# Interface edits in a minibinder against 6-carboxy-5,6,7,8-tetrahydropterin synthase

On 6-carboxy-5,6,7,8-tetrahydropterin synthase, the binder covers a surface formed by strand segments and a neighbouring loop. The patch combines small and aliphatic residues with an aspartate and histidines.

Target sequence: MKDRRIDTTKIFTFDSAHKLNDYDGDCKYLHGHTYKLEVTVRGRRDSCGMVIDFKDLKAIVKEEIISELDHRYLNDIFSFNPTCENMVEWIFEKLDSRLSKGESSLQKIVLWETPTSYATLEREEYDAS

Starting binder, 63 residues: NQEELEENQTSLGVFRRFYRKAIADGEDNEKQLAFLEDSIRLFKRLVRRLQGGPDEEDDDNFQ

A model of the two together, with the target as the first chain:
Amino acid sequence: MKDRRIDTTKIFTFDSAHKLNDYDGDCKYLHGHTYKLEVTVRGRRDSCGMVIDFKDLKAIVKEEIISELDHRYLNDIFSFNPTCENMVEWIFEKLDSRLSKGESSLQKIVLWETPTSYATLEREEYDAS
Amino acid sequence: NQEELEENQTSLGVFRRFYRKAIADGEDNEKQLAFLEDSIRLFKRLVRRLQGGPDEEDDDNFQ
């Protein structure tokens, strides 16, 4: 079997609410979303044939992202406007140090705000300056 | 329109799940519970209006 780099992906969901910056005041601009988060790690297979143990990936993402965002009002958490685009970069940054170790690295984050709308950030773009 | 209805139905579902978790966890912060209840009432009214309902009547079914 050739020593290829393989992308492995695990998908998570969480419920959060936010208010976007049109009007201040009452709840009529409040939105709740069930987000779908796709986390992709790229690497070569270890001696057990895995890029990353999915149990470890699950634990890291739950600790760093889900526990922070699920059932939360995002405007109380973030100092930036919680758009899908801003959130996907924040998620990448939070996960990078935990998932980019040794022979594997965080390759891509996809965050779905609705069933039809998502933002993507990839390693190449994240590393660009 | 249909997209607006779906968005408000999603929001209603999210806030109901927030409320169910708060109750299950024994939340006793009255301000937080009132916020969740008010949000649920709001999204119920918006959904009812978008479905062609003539009147807004609140109920206290938050779950």
């Amino acid at each position: 079997m050739k020593d290829r780099r393989i992308d492995t992906t695990k998908i998570f969901t969480f419920d959060s609410a936010h208010k976007l910056n049109d009007y201040d005041g009452d709840c009529k601009y409040l939105h709740g979303h069930t987000y779908k988060l796709e986390v992709t790690v790229r690497g070569r297979r270890d001696s057990c044939g895995m890029v990353i143990d999915f149990k470890d990936l699950k634990a890291i993402v739950k600790e760093e992202i889900i526990s922070e965002l699920d059932h939360r009002y995002l405007n109380d958490i973030f100092s930036f406007n919680p758009t899908c685009e801003n959130m996907v970069e924040w998620i990448f940054e939070k996960l990078d140090s935990r998932l980019s170790k040794g022979e594997s690295s965080l390759q891509k984050i996809v965050l779905w705000e609705t069933p039809t709308s998502y933002a993507t950030l990839e390693r190449e773009e994240y590393d660009a300056s | 329109n249909q997209e607006e209805l779906e968005e408000n139905q999603t929001s209603l579902g999210v806030f109901r799940r927030f409320y169910r978790k708060a109750i299950a966890d024994g939340e006793d912060n009255e301000k937080q519970l009132a916020f969740l209840e008010d949000s649920i009432r709001l999204f119920k009214r918006l959904v009812r209006r978008l479905q062609g309902g003539p009147d807004e009547e609140d109920d206290d079914n938050f779950q």

All structures, and all judgments of whether binding rises, falls or holds, are computed rather than measured.

Along helix 1 of the starting binder, Ser11 hydrogen-bonds to the backbone of target Gly32, and Val14 lies against target Asp15, Gly32 and His33. Binder Phe15 covers target Ala17 and Leu30, while binder Arg17, Phe18 and Lys21 extend the interface toward target His71. Helix 2 contributes Phe35, Leu42 and Phe43. Each mutant is made from, and compared with, the best design so far.

## The helix 2 margin and the face of helix 1

The Asp38Glu mutant brings no predicted gain or loss. Neither acidic side chain holds a contact with the target, so the extra methylene probably matters little. Binder Leu42 loses its packing against target Cys27, and the edit is not retained.

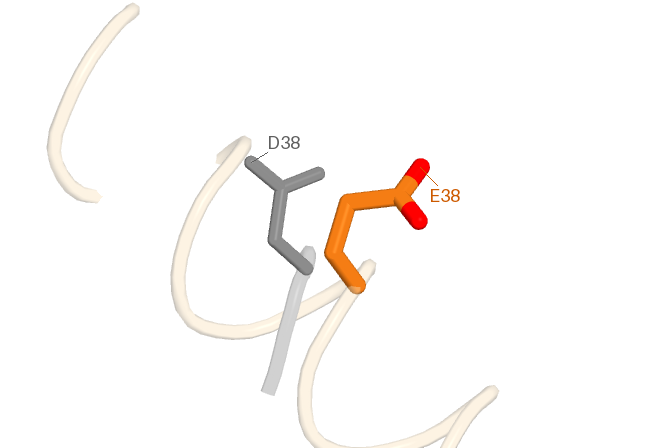
Asp38Glu, with the old side chain gray and the new one orange; target residues, blue in other close-ups, are too distant to draw. These views use one predicted model apiece and draw its polar contacts as dashes; some don't hold up in repeat predictions, and the text doesn't count them.

With Val14Tyr in place, the binder is expected to bind far worse. Valine fits against target Asp15, Gly32 and His33, whereas the mutant cannot be placed reliably on the target. A phenol ring may be too large where the helix approaches the strands so closely.

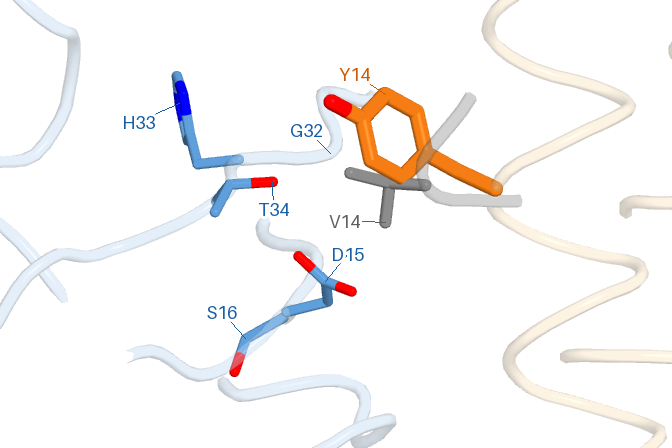
Val14Tyr beside target Asp15, Gly32 and His33.

The mutant carrying Ser11Leu, Leu42Tyr and Phe43Leu is computed to be strongly affinity-reducing. It removes the hydroxyl that bonds to target Gly32 and reshapes the side chains facing target Cys27 and Leu30. No dependable complex emerges, and the effects of the edits cannot be separated.

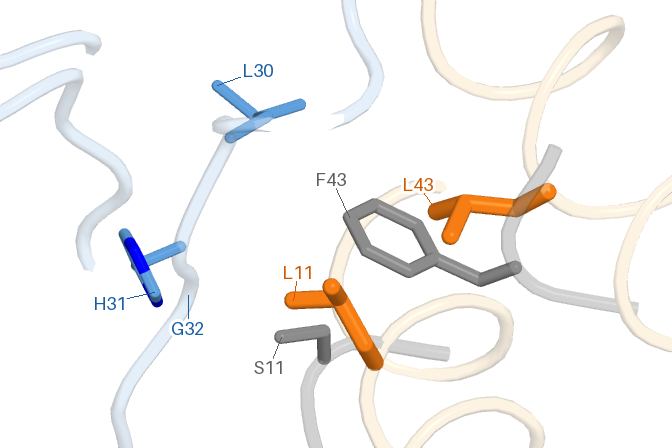
Ser11Leu and Phe43Leu with target Leu30, His31 and Gly32.

Together, Phe15Gln, Arg17Ile and Lys21Tyr make predicted binding much weaker. The ring over target Ala17 and Leu30 becomes a polar amide, the charge paired with target Asp15 disappears, and a bulky ring replaces the lysine beside target His71. Any of these could account for the uncertain binding mode.

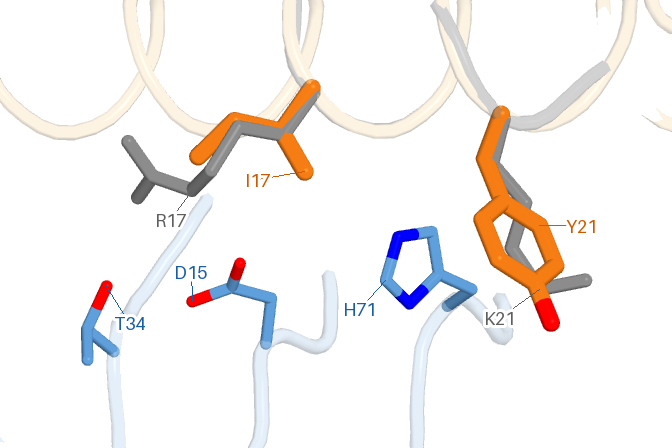
Arg17Ile and Lys21Tyr, superimposed on the earlier pose, with target Asp15, Thr34 and His71.

Versus the best design so far, the mutant with Ser11Ala, Phe18Tyr and Leu42Phe is modelled as much the weaker binder. Alanine cannot supply serine's hydrogen bond to target Gly32, and tyrosine adds a hydroxyl to a ring already packed against the target. The placement is unreliable, and the larger residue at binder position 42 may also contribute.

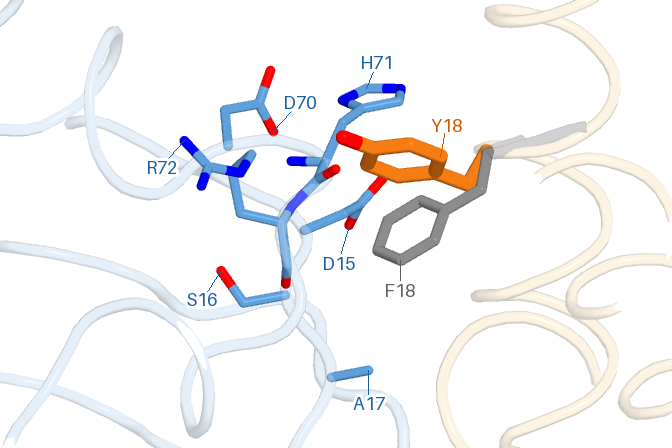
Phe18Tyr, overlaid on the earlier pose, near target Asp15, Ser16, Ala17 and His71.

Applied together, Ser11Thr, Val14Thr and Leu42Tyr strongly disfavor predicted binding. Although the threonines look conservative, one adds a branch beside target Gly32 and the other makes a nonpolar contact partly polar. With no trustworthy complex, neither effect can be distinguished from that of replacing the leucine at target Cys27.

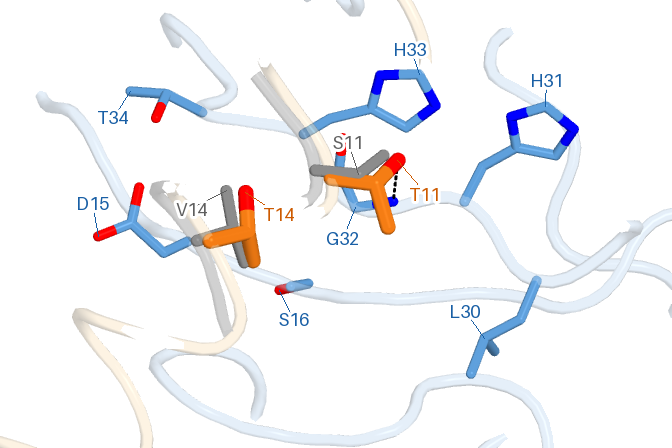
Val14Thr and Ser11Thr near target Asp15, His31, Gly32 and His33.

## Around target Asp15, His71 and Cys27

The Arg17His mutant is dropped, as it is predicted to bind worse. Arginine forms a salt bridge with target Asp15 and a hydrogen bond with target Thr34. Histidine is shorter and mostly uncharged at neutral pH, so it probably cannot reproduce this arrangement, although its own contacts are unresolved.

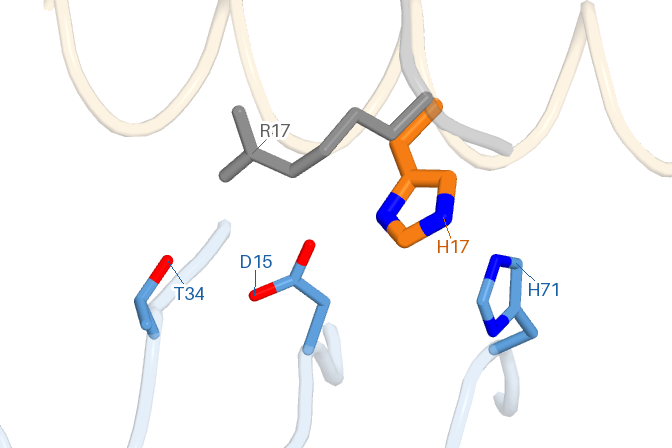
Arg17His with target Asp15, Thr34 and His71.

With Phe18Gln in place, expected binding falls sharply. The phenyl ring rests on target Asp15, Ser16, Ala17 and His71, and without it the binder has no well-defined position. This single edit suggests that the space between strand and loop needs nonpolar bulk that an amide cannot provide.

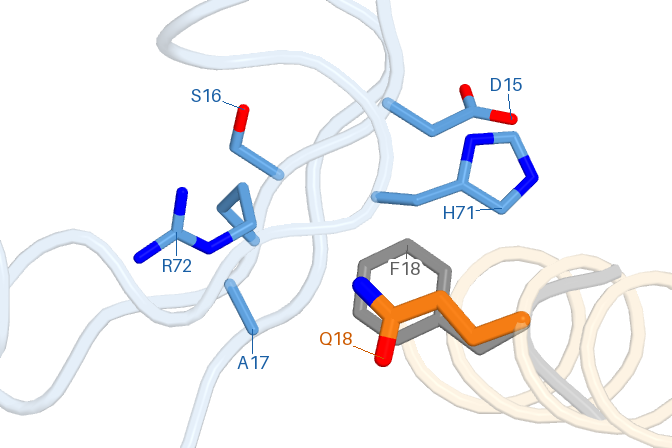
Phe18Gln, laid onto the earlier pose, among target Asp15, Ser16, Ala17 and His71.

Leu42Asp is classed as affinity-neutral in the predictions and is not carried forward. Leucine packs against target Cys27, which aspartate only grazes. Tolerance of so large a chemical change suggests that this contact is peripheral, consistent with its harmless loss in the Asp38Glu mutant.

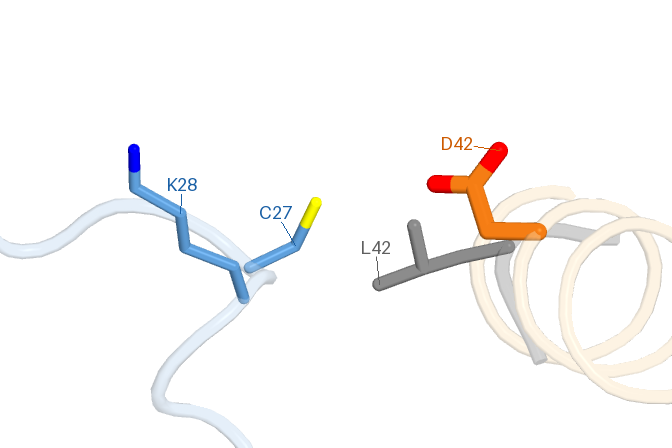
Leu42Asp beside target Cys27 and Lys28.

Combining Phe18Asp, Ser39Leu and Phe43Tyr makes modelled binding far worse. A short, charged side chain at binder position 18 plausibly sacrifices packing and is repelled by target Asp15. However, the other edits both alter residues near target Leu30, and the complex is too uncertain to apportion the loss.

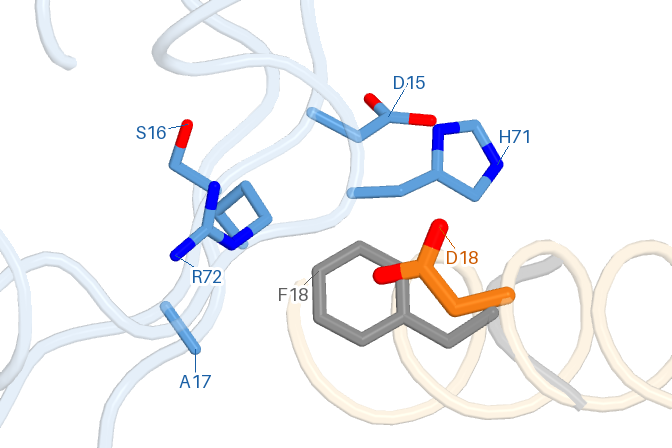
Phe18Asp, superimposed on the earlier pose, with target Asp15, Ala17, His71 and Arg72.

Versus the best design so far, Lys21Leu gives the weaker predicted binder. Lysine lies along target His71, while the leucine mutant lacks a credible docking geometry. The reach or charge of lysine may suit this polar edge better than a branched hydrocarbon does.

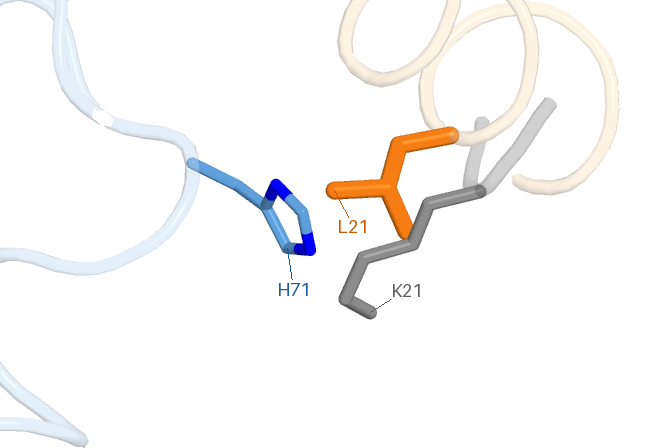
Lys21Leu next to target His71.

Applied to the best design so far, still the starting sequence, Arg17Gln disfavors computed binding. Glutamine can donate hydrogen bonds but cannot replace the salt bridge to target Asp15, and its placement is uncertain. As with histidine, the loss points to a need for arginine's charge, length or both.

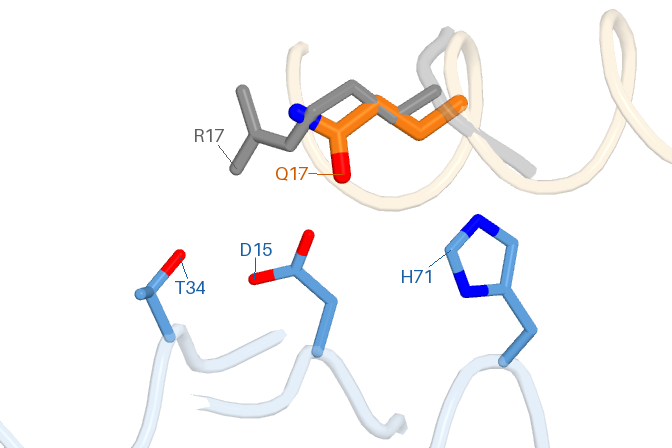
Arg17Gln with target Asp15, Thr34 and His71.

The mutant with Glu7Met, Thr10Val and Phe18Met is kept, with far better predicted binding. Binder Met18 preserves the contacts of phenylalanine and also reaches target Arg72, perhaps because a flexible nonpolar chain follows the surface more closely. Binder Met7 brushes target His31, where glutamate had no lasting contact. Binder Val10 only skims target Gly32, giving up threonine's faint contacts with target His33 and Thr34.

Elsewhere, binder Phe15 gains packing against target His31 and Gly32, and binder Gln32 gains a hydrogen bond to the backbone of target His71. No edit can be credited alone, and all three pass into the best design so far.

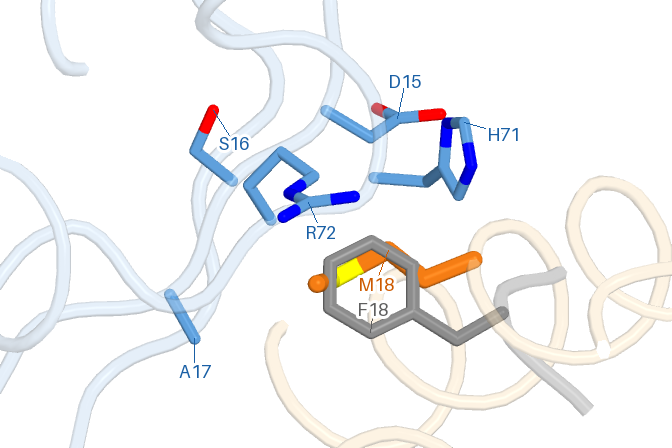
Phe18Met among target Asp15, Ser16, Ala17, His71 and Arg72.

## Target Leu30 and its surroundings

With Val10Pro, Glu27Gln and Phe35Tyr in place, the binder is expected to bind far worse. Proline may distort helix 1, glutamine removes a negative charge near target Arg72, and tyrosine adds a hydroxyl to the ring contacting target Ala17, Leu30 and Tyr73. Without a reliable complex, each remains a possible cause.

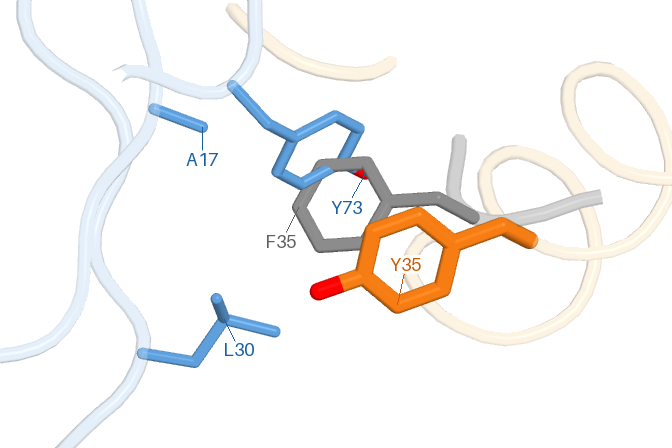
Phe35Tyr with target Ala17, Leu30 and Tyr73.

The combination of Phe15Tyr, Leu42Phe and Phe43Val is predicted to be strongly affinity-reducing. Binder Tyr15 hydrogen-bonds to the backbone of target Leu30 but leaves target Ala17. Binder Val43 loses the contact with target Leu30, and binder position 42 is disengaged both before and after.

Binder Met18, Gln32 and Phe35 also lose interactions with target Ser16, His71 and Ala17, respectively. The new hydrogen bond apparently cannot offset this wider loosening.

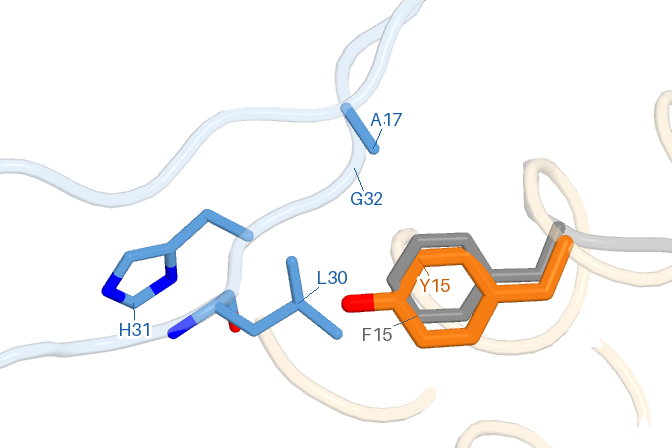
Phe15Tyr against target Ala17, Leu30, His31 and Gly32.

Introducing Val10Ala, Lys21Arg and Ser39Gln makes computed binding worse. Binder Arg21 stays against target His71 and adds salt bridges to target Asp15 and Asp70. Binder Ala10 no longer grazes target Gly32, while binder Gln39, like serine, just reaches target Leu30.

Binder Asp25 gains a hydrogen bond to target His71, and binder Leu42 and Leu46 meet target Tyr29. However, binder Phe15, Phe35 and Phe43 lose packing against target His31, Ala17 and Leu30, respectively. These aromatic contacts may be worth more than those gained.

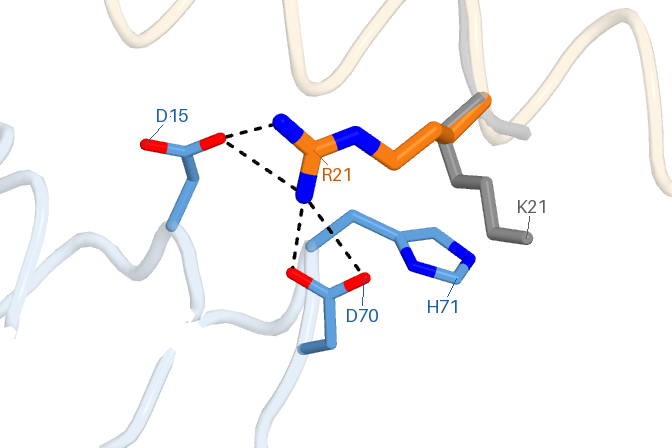
Lys21Arg with target Asp15, Asp70 and His71.

## Target Gly32 and the His71 loop

Versus the best design so far, the Val14Gln mutant is predicted to be much the weaker binder. Glutamine hydrogen-bonds to the backbone of target Gly32 but gives up valine's packing against target Asp15 and His33. Binder Ser11 loses its own bond to that glycine, and binder Met18 and Gln32 lose interactions with the target loop.

New salt bridges from binder Lys21 and packing by binder Ala22 do not compensate. The longer side chain may shift the seating of helix 1.

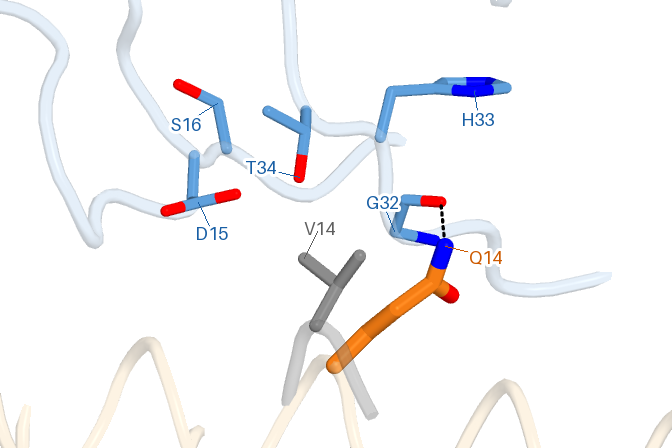
Val14Gln beside target Asp15, Gly32 and His33.

Applied jointly, Val14Tyr, Lys21Tyr and Glu27Trp strongly disfavor modelled binding. Large rings replace residues beside target Gly32, His71 and Arg72, and no convincing binding mode remains. Val14Tyr alone causes a large predicted loss in the starting design, so it may suffice here, although the other edits could contribute.

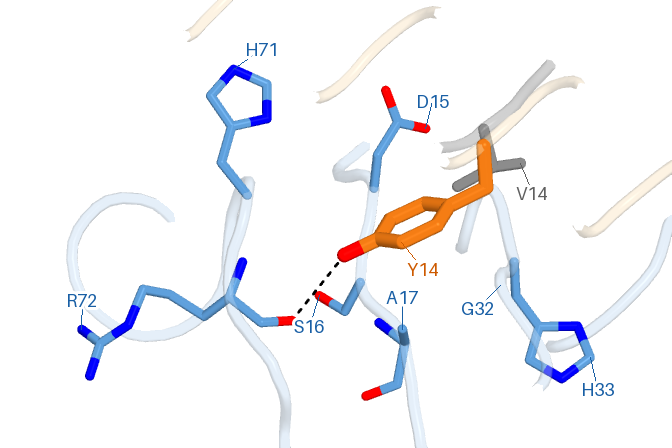
Val14Tyr with target Asp15, Ala17, Gly32, His33 and His71.

The Gln32Tyr mutant is retained, as it is predicted to bind better. Glutamine hydrogen-bonds to target Arg72 and the backbone of target His71, whereas tyrosine makes only light contact with target His71, Tyr73 and Asp76. Binder Met18 exchanges target Ser16 for target Tyr73, and binder Phe15 withdraws from target His31 and Gly32. These contacts do not readily explain the improvement.

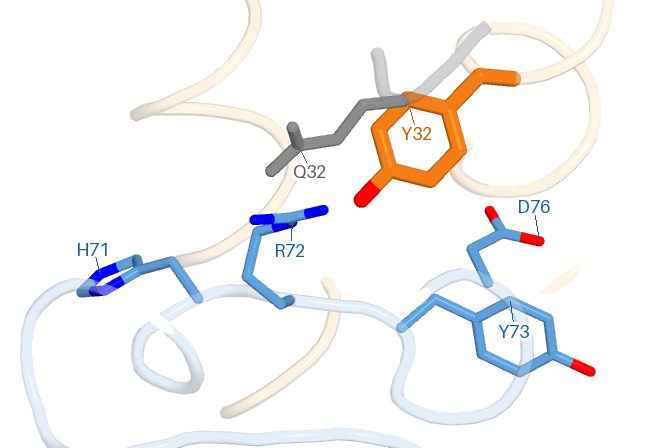
Gln32Tyr near target His71, Arg72, Tyr73 and Asp76.

## The complete interface

The best design overall carries Glu7Met, Thr10Val, Phe18Met and Gln32Tyr. It is predicted to bind far better than the starting design, and its interface is modelled with confidence.

Final sequence: NQEELEMNQVSLGVFRRMYRKAIADGEDNEKYLAFLEDSIRLFKRLVRRLQGGPDEEDDDNFQ

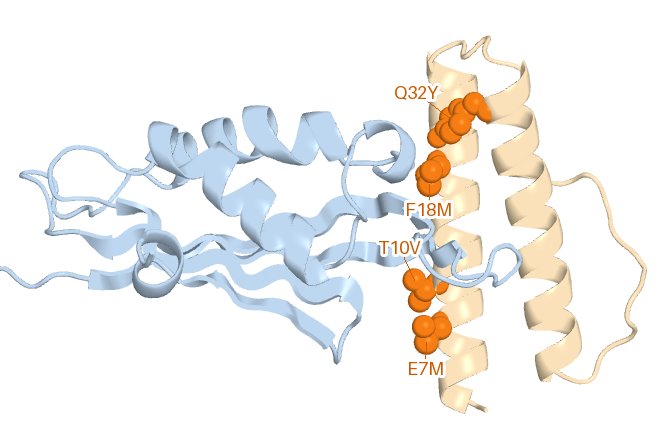
The final complex, with the target pale blue, the binder pale orange and the side chains that differ from the start as orange spheres.

The predictions favor an interface carried mainly by binder helix 1. Small Ser11 bonds to the backbone of target Gly32, with compact, nonpolar Val14 of the binder packed alongside. Binder Arg17 supplies a long, positive side chain for target Asp15 and Thr34, and binder Lys21 flanks target His71. Binder position 18 suits a hydrophobic residue spanning strand and loop, with methionine favored in combination with binder Met7 and Val10. The phenylalanines at binder positions 15, 35 and 43 surround target Leu30, although none is tested alone. Tyrosine is preferred to glutamine at binder position 32, while positions 38 and 42 appear peripheral.

The predictions argue against enlarging binder Val14, placing a polar or acidic residue at position 18, shortening and neutralizing Arg17, or replacing Lys21 with leucine. They also disfavor hydrogen bonds and salt bridges gained at the expense of the central packing.